Side-chain swaps in a minibinder against a Bacillaceae histidine phosphatase family protein

The target is a histidine phosphatase family protein from Bacillaceae, or possibly one domain of it: METYIYMIRHCESPKEGGSEKSRGLTRKGKTDASKLTKLLIDADIEVFISSPYTRAILSIEELANKIGKDILIYENFKECKFSQEDKVIPNEQVYPLVERMFLNHDYAILGGETYKQCMDRAIFELERVLSNFKGKKVAISTHGFVMTLMISFFIKNIGFDFLVETSKPDVYLLKFNGVKLTEFNRIRREV

The starting design is a 63-residue minibinder: MSEELIERAMRSLGAESPEELFELLAAFERDGVEIYISRAITAAERRAVFRVLRREYGARRRR

A model of the two together, with the target as the first chain:
């Protein structure tokens, strides 16, 4: 009896203004959230989980509402804390930082998490999800770096290049027997 | 509290029995999981459901 995890990177969010936790979706992000709903409405998803960040919640809110499901908020699926400040970091600054974190799993700037710290909290929580929802089809709305770390825990050679190649949104189906990954597929969005 | 409310909570959280629903809600409380409210049940209704189920199932694992 397999557990299905639809791991979702949130839809496009503004790069300016607001706080990291509270920033929502761009106009394109909102349109893509509706497309994500059409992509997944027939997947028979039974459980909806999200990071506490608004952009992740909004990415699956329409789908969860249409199916009549609550969204469970799991703190440990929030994006990696890259610095002490709760500010949006531009891509030209965050990608070099993230690349360095993939090369040195103990690296962090002041007030931020290391690769290891972020992976440990995310995997801890994923294992609780697999235990609590064994045999269910579960959606997890989360973020690019923490998603890449969770996948990399189970699959060799998943790293910085994988993160760079994902889109906002993106959907991966992971199938588990207990805590053992048995299948991994990218679910492509239809245009 | 009606059986309808318990069944709505079951459907909204993916539980297949009242006992499974209790175990999930207990796990959520223990683990600090928050629930973002859909349109299926309110937070107050969910707390009421958990209170009822705690009476029915909360002591079953005693010694």
């Amino acid at each position: 009896m397999e557990t299905y995890i639809y791991m979702i990177r949130h839809c496009e969010s503004p790069k300016e203004g607001g706080s990291e936790k509270s920033r929502g979706l761009t106009r394109k992000g909102k349109t893509d959230a509706s497309k994500l709903t059409k992509l997944l409405i027939d997947a028979d998803i039974e459980v909806f989980i999200s990071s506490p960040y608004t952009r992740a919640i909004l990415s699956i809110e329409e789908l969860a509402n249409k199916i009549g499901k609550d969204i469970l908020i799991y703190e440990n699926f929030k994006e990696c804390k890259f610095s002490q400040e709760d500010k949006v970091i531009p891509n030209e600054q965050v990608y070099p930082l993230v690349e360095r974190m993939f090369l040195n799993h103990d690296y962090a700037i002041l007030g931020g998490e290391t690769y290891k710290q972020c992976m440990d909290r995310a995997i801890f929580e994923l294992e609780r999800v697999l235990s609590n929802f064994k045999g269910k089809k579960v959606a997890i709305s989360t973020h690019g770096f923490v998603m890449t770390l969770m996948i990399s825990f189970f699959i060799k050679n998943i790293g910085f290049d994988f993160l760079v190649e994902t889109s906002k949104p993106d959907v991966y189906l992971l199938k588990f027997n207990g805590v053992k990954l048995t299948e991994f597929n990218r679910i492509r969005r239809e245009v | 509290m009606s059986e309808e409310l318990i069944e709505r909570a079951m459907r909204s959280l993916g539980a297949e029995s009242p006992e499974e629903l209790f175990e999930l809600l207990a796990a959520f409380e223990r683990d600090g999981v928050e629930i973002y409210i859909s349109r299926a049940i309110t937070a107050a209704e969910r707390r009421a459901v958990f209170r009822v189920l705690r009476r029915e199932y909360g002591a079953r694992r005693r010694r």

The site centres on a target strand, Ile71 to Tyr74, and the loop before it, Gly68 to Asp70. The binder pairs a strand with this segment, sets its first helix against the loop, and rests its second helix on target Leu72, Arg128 and Phe133. Target Glu46, Ile57, Glu61, Asn65 and Lys136 complete the site. All structures and binding effects here are model predictions, and experiments might show otherwise. Each round makes one swap in the baseline, the best design so far.

Round 1 swaps binder tyrosine 36 to arginine and gives a binder predicted to be about equivalent to the baseline. Both residues, on the binder's strand, lie against target Ile57, Ile71 and Ile73 and share a backbone hydrogen bond with Ile71. Arginine turns a hydrogen bond with target Glu61 into a salt bridge, with no evident net benefit in this design. Tyr36 stays.

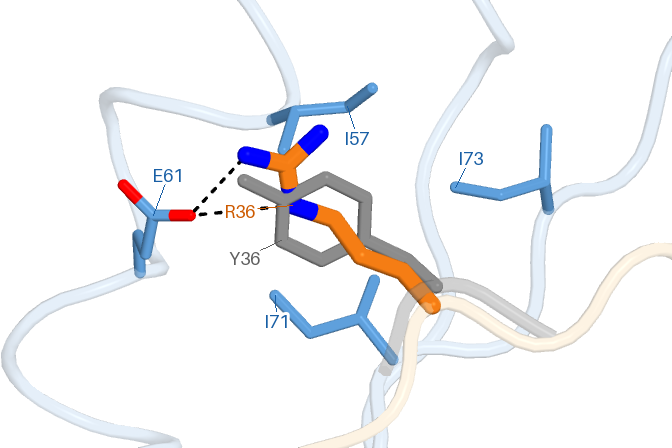
Tyrosine 36 to arginine beside target Ile57, Glu61, Ile71 and Ile73, with the old side chain gray, the new one orange and target residues blue. Dashes in these pictures mark polar contacts in a single prediction; the text goes by what most predictions agree on, which may be fewer bonds.

In round 2, phenylalanine 28 to threonine, modelled engagement of the target wanes. The ring extends from the second helix onto target Leu72 and Phe133, whereas the variant cannot be placed reliably. Threonine is probably too small and polar to cover this hydrophobic patch, and Phe28 is retained.

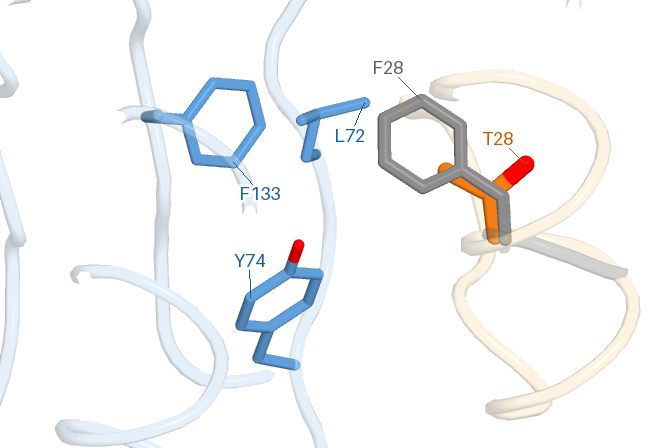
Phenylalanine 28 to threonine, with target Leu72, Tyr74 and Phe133.

Round 3 tests arginine 39 to proline, and the computed verdict is a gain. In this binder loop, arginine only grazes target Asn65, while proline settles against target Gly68. Elsewhere, binder Arg46 gains a salt bridge with target Asp70. Proline restricts the backbone and may hold the loop in a shape that suits both contacts. Pro39 joins the baseline.

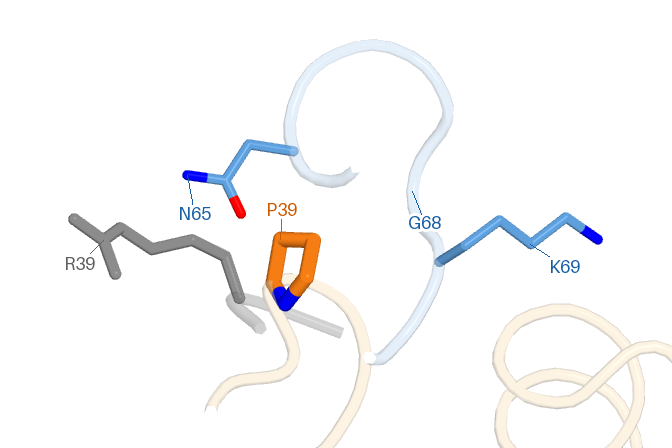
Arginine 39 to proline, with target Asn65, Gly68 and Lys69.

Round 4, serine 12 to lysine, makes a far poorer predicted binder than the baseline. Ser12, in the first helix, holds target Asp70 through both a backbone and a side-chain hydrogen bond. The lysine variant has no dependable bound arrangement. Its charge would complement Asp70, so its length is the likelier problem.

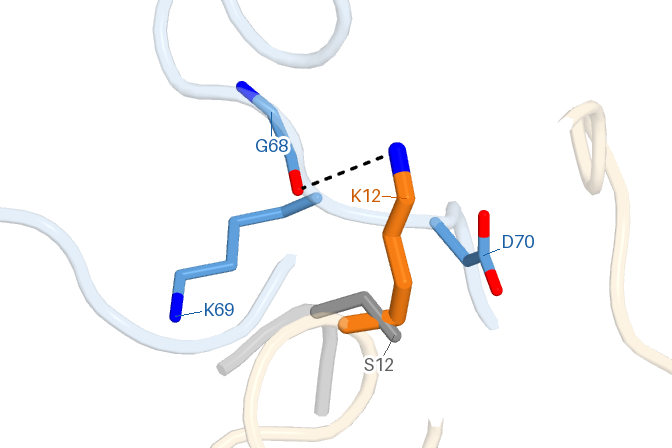
Serine 12 to lysine, with target Gly68, Lys69 and Asp70.

With serine 12 to tryptophan in round 5, predicted engagement falls sharply. The indole ring replaces the hydroxyl that bonds to target Asp70, and the binder's placement again becomes uncertain. Two chemically different large residues fare alike, suggesting a space that fits only a small one. Ser12 stays.

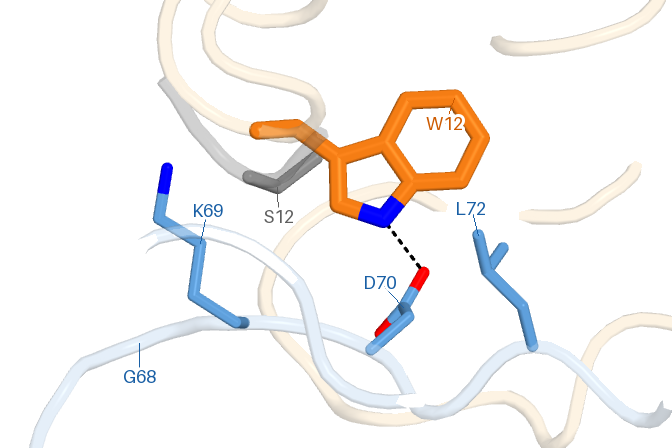
Serine 12 to tryptophan, with target Gly68, Lys69, Asp70 and Leu72.

Round 6 tests glycine 14 to glutamate, and the modelled result is a large loss. The backbone of Gly14, in the loop after the first helix, hydrogen bonds to target Lys136. The variant yields no trustworthy complex. Glycine may permit a turn that other residues make only with strain, and it is kept.

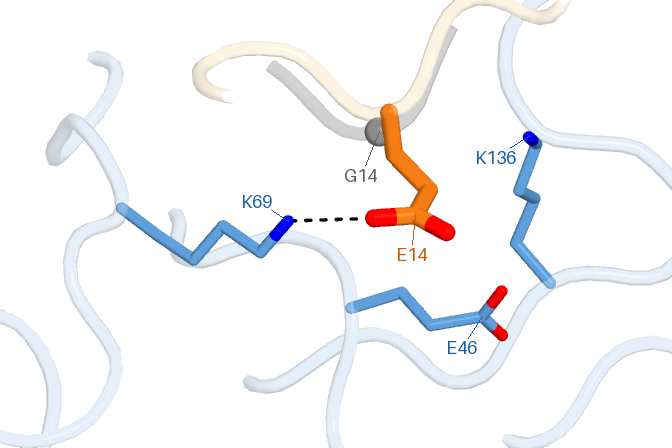
Glycine 14 to glutamate, with target Glu46, Lys69 and Lys136.

In round 7, proline 39 to serine gives a binder expected to match the baseline roughly. Proline's contact with target Gly68 disappears, and serine forms no lasting replacement. The gain in round 3 may therefore owe more to removing arginine than to proline's rigidity or packing. Pro39 remains.

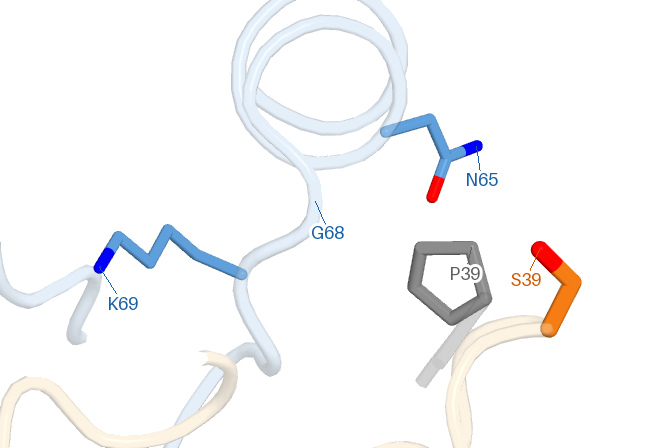
Proline 39 to serine, with target Asn65, Gly68 and Lys69.

Round 8 swaps isoleucine 35 to tryptophan, and computed engagement weakens greatly. Ile35 sits on the binder's strand against target Asp70 and Leu72. No reliable binding mode emerges with tryptophan, whose bulk plausibly pushes the paired strands apart. The swap is dropped.

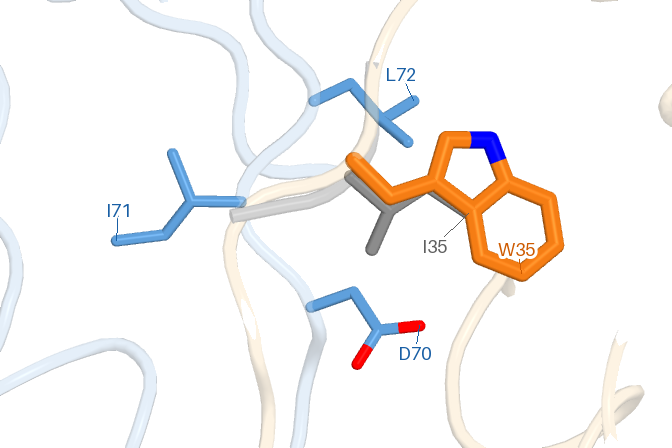
Isoleucine 35 to tryptophan, with target Asp70, Ile71 and Leu72.

Round 9 evaluates arginine 11 to valine, and the predicted verdict is a loss. Both residues make the same backbone hydrogen bond to target Lys69, so the contacts do not explain the difference. Valine, branched close to the backbone, may suit the first helix less well. Arg11 is retained.

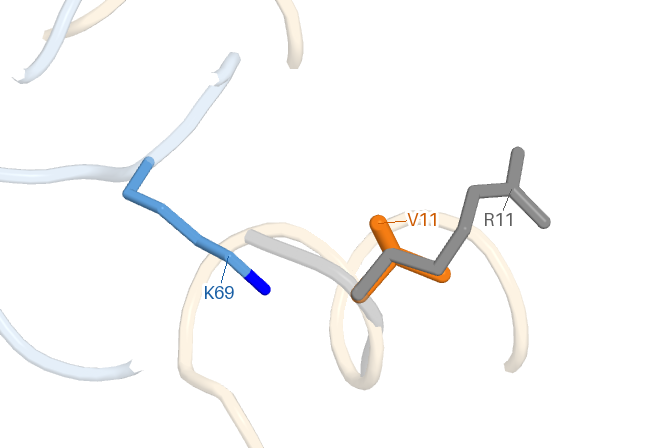
Arginine 11 to valine, with target Lys69.

Round 10, leucine 13 to histidine, makes a much poorer modelled binder than the baseline. Leu13 leans from the first helix onto target Asp70, and the histidine variant cannot be positioned with confidence. A flat, polar ring may be a poor substitute for leucine's aliphatic packing. Leu13 stays.

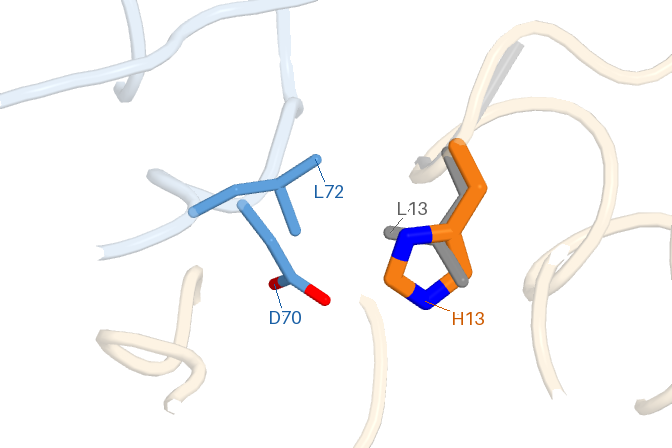
Leucine 13 to histidine, with target Asp70 and Leu72.

With serine 38 to tyrosine in round 11, expected engagement drops steeply. Ser38, in the loop after the binder's strand, hydrogen bonds to target Asp70. How the variant would sit is uncertain, but tyrosine carries its hydroxyl at the end of a large ring, probably too far out to preserve that bond. Ser38 is kept.

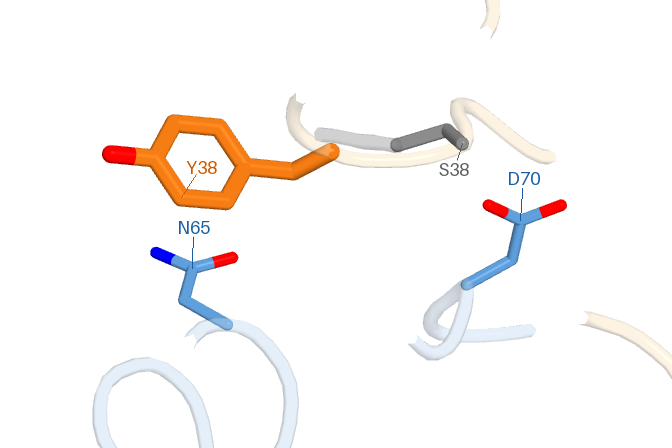
Serine 38 to tyrosine, with the variant laid onto the earlier design's pose beside target Asn65 and Asp70.

Round 12 tests isoleucine 37 to serine, and the computed result is a large gain. Isoleucine in this loop has no persistent contact with the target, and serine only brushes target Asp70, too little to account for the effect. A smaller, polar residue may let the loop settle more comfortably. Ser37 joins Pro39 in the baseline.

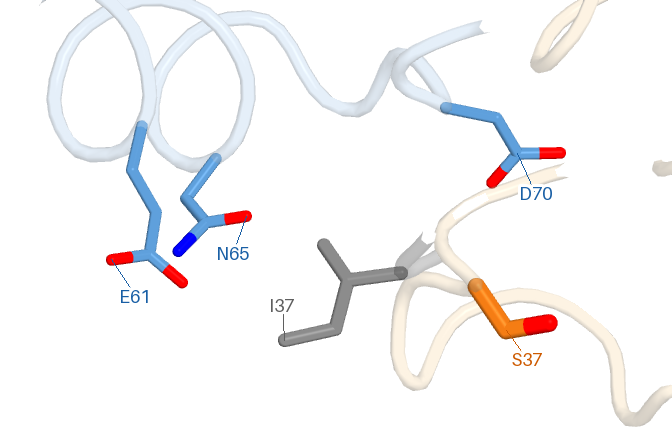
Isoleucine 37 to serine, with target Glu61, Asn65 and Asp70.

In round 13, binder arginine 46 to leucine gives a far poorer predicted binder than the baseline. The salt bridge from the third helix to target Asp70 is lost, and leucine finds no steady partner. Binder Leu13 also leaves Asp70, and the hydrogen bonding of Ser12 rearranges. Binder Pro39 meets target Asn65, and Glu16 moves away from target Glu46. The bridge seems to help seat the wider interface, and Arg46 stays.

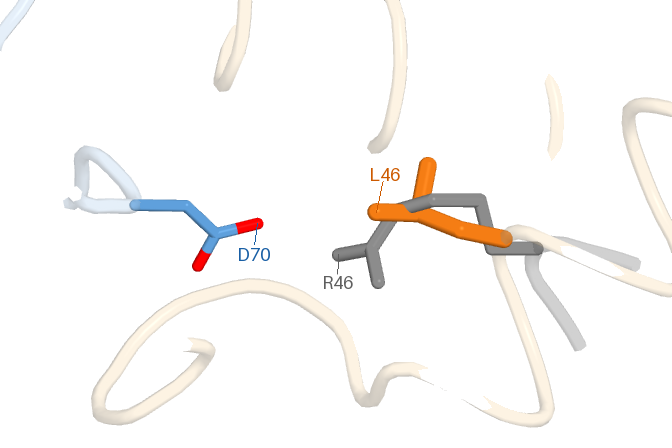
Binder arginine 46 to leucine, with target Asp70.

Round 14 swaps glutamate 16 to aspartate, and modelled engagement persists about unchanged. Either acid in this binder loop forms a salt bridge with target Lys136. The shorter aspartate also avoids the like charge of target Glu46, but that relief brings no clear advantage. Glu16 remains.

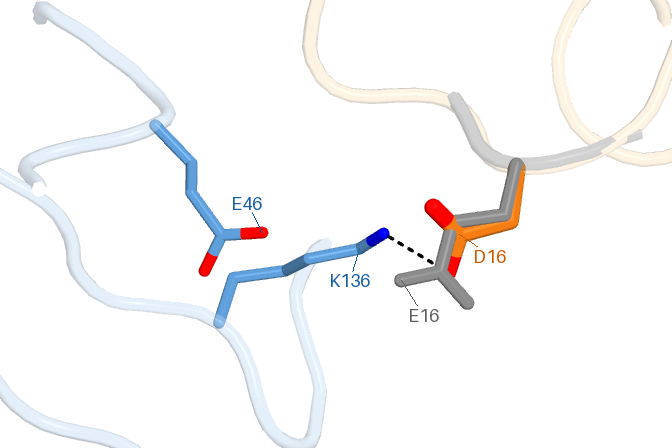
Glutamate 16 to aspartate, with target Glu46 and Lys136.

Round 15 evaluates glutamate 16 to leucine, and the predicted verdict is a large loss. Leucine still lies against target Lys136 but cannot pair with its charge. A hydrophobic side chain appears ill suited to these charged surroundings, even though it removes the repulsion with target Glu46. The baseline is unchanged.

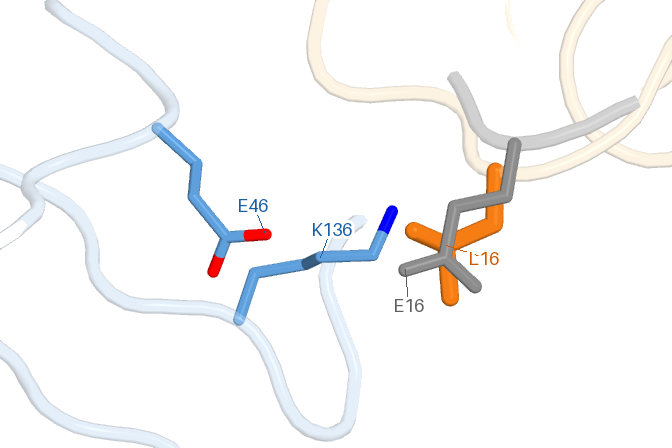
Glutamate 16 to leucine, with target Glu46 and Lys136.

Round 16 repeats tyrosine 36 to arginine and gives a binder predicted to be far better than the baseline. Arginine again forms a salt bridge with target Glu61, keeping the packing on Ile57 and Ile71 and the backbone bond to Ile71. It gives up target Ile73, which binder Glu34 now contacts. Binder Val33 gains target Leu72, while Ser38 trades its side-chain bond to target Asp70 for contact with Gly68. The swap was neutral in round 1, so its benefit apparently depends on Ser37, Pro39 or both. Arg36 is carried forward.

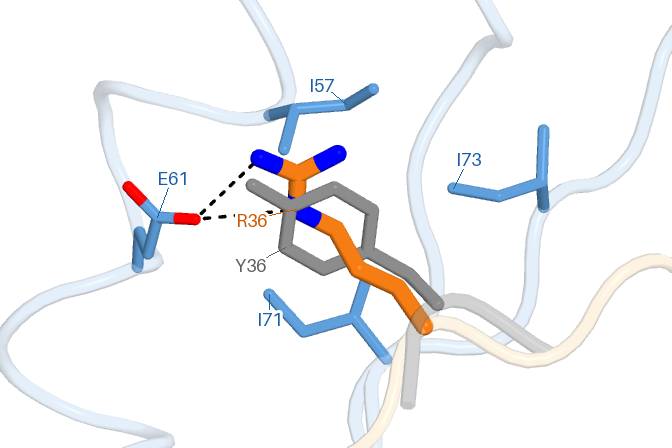
Tyrosine 36 to arginine, with target Ile57, Glu61, Ile71 and Ile73.

With glutamate 16 to glutamine in round 17, computed engagement holds roughly steady. In this baseline Glu16 lies near target Glu46 and no longer bridges to Lys136, and glutamine only skims both. Taken with aspartate and leucine, this suggests that polarity matters more than charge here, although the baselines differ. Glu16 stays.

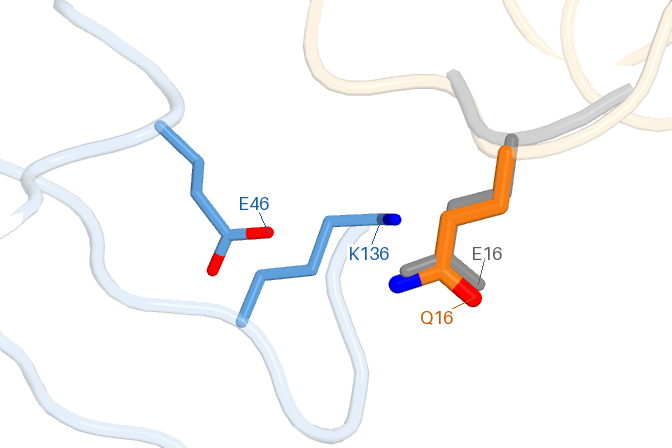
Glutamate 16 to glutamine, with target Glu46 and Lys136.

Round 18 tests leucine 13 to arginine, and the modelled result is a large loss. Arginine replaces leucine's packing on target Asp70 with a salt bridge. As with histidine, the likely cost is the loss of a snug nonpolar fit, which the new charge pair does not repay. Leu13 is retained.

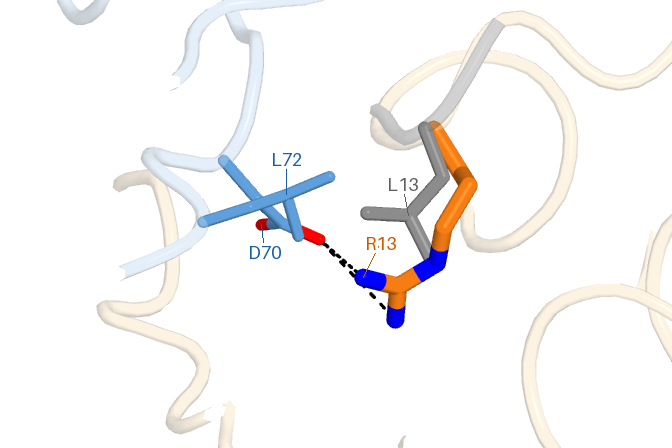
Leucine 13 to arginine, with target Asp70 and Leu72.

The best design overall comes from round 16 and combines tyrosine 36 to arginine, isoleucine 37 to serine and arginine 39 to proline. It is predicted to bind far better than the start, and its interface is modelled with confidence.

Its sequence is: MSEELIERAMRSLGAESPEELFELLAAFERDGVEIRSSPAITAAERRAVFRVLRREYGARRRR

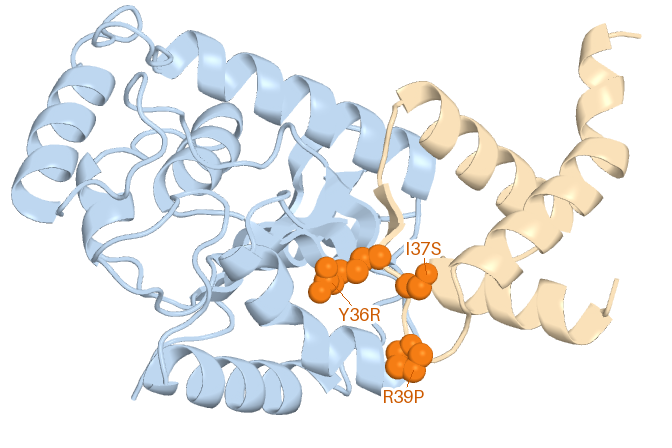
The whole final complex, with the target pale blue, the binder pale orange and the side chains that differ from the start as orange spheres.

The predictions favor a binder that pairs its strand with target Ile71 and Ile73 and surrounds target Asp70 with closely fitting residues. On the binder, that means a small hydrogen-bonding serine at 12, a compact residue at 38, aliphatic Leu13 and Ile35, and Arg46 to supply the countercharge. Binder Phe28 covers the hydrophobic patch at target Leu72 and Phe133, while Arg11 and Gly14 are worth keeping even though they bond through the backbone. Serine is preferred to isoleucine at 37, and proline or serine serves at 39. With Ser37 and Pro39 present, arginine is favored at 36, facing target Glu61. Binder position 16 accepts an acid or an amide.

The predictions disfavor bulky replacements at binder positions 12, 35 and 38, glutamate at 14, polar or charged residues at 13, a small polar residue at 28, and aliphatic residues at 11, 16 and 46. Positive charge near target Asp70 is expected to help from position 46, but not when it displaces the close-fitting residues at 12 or 13.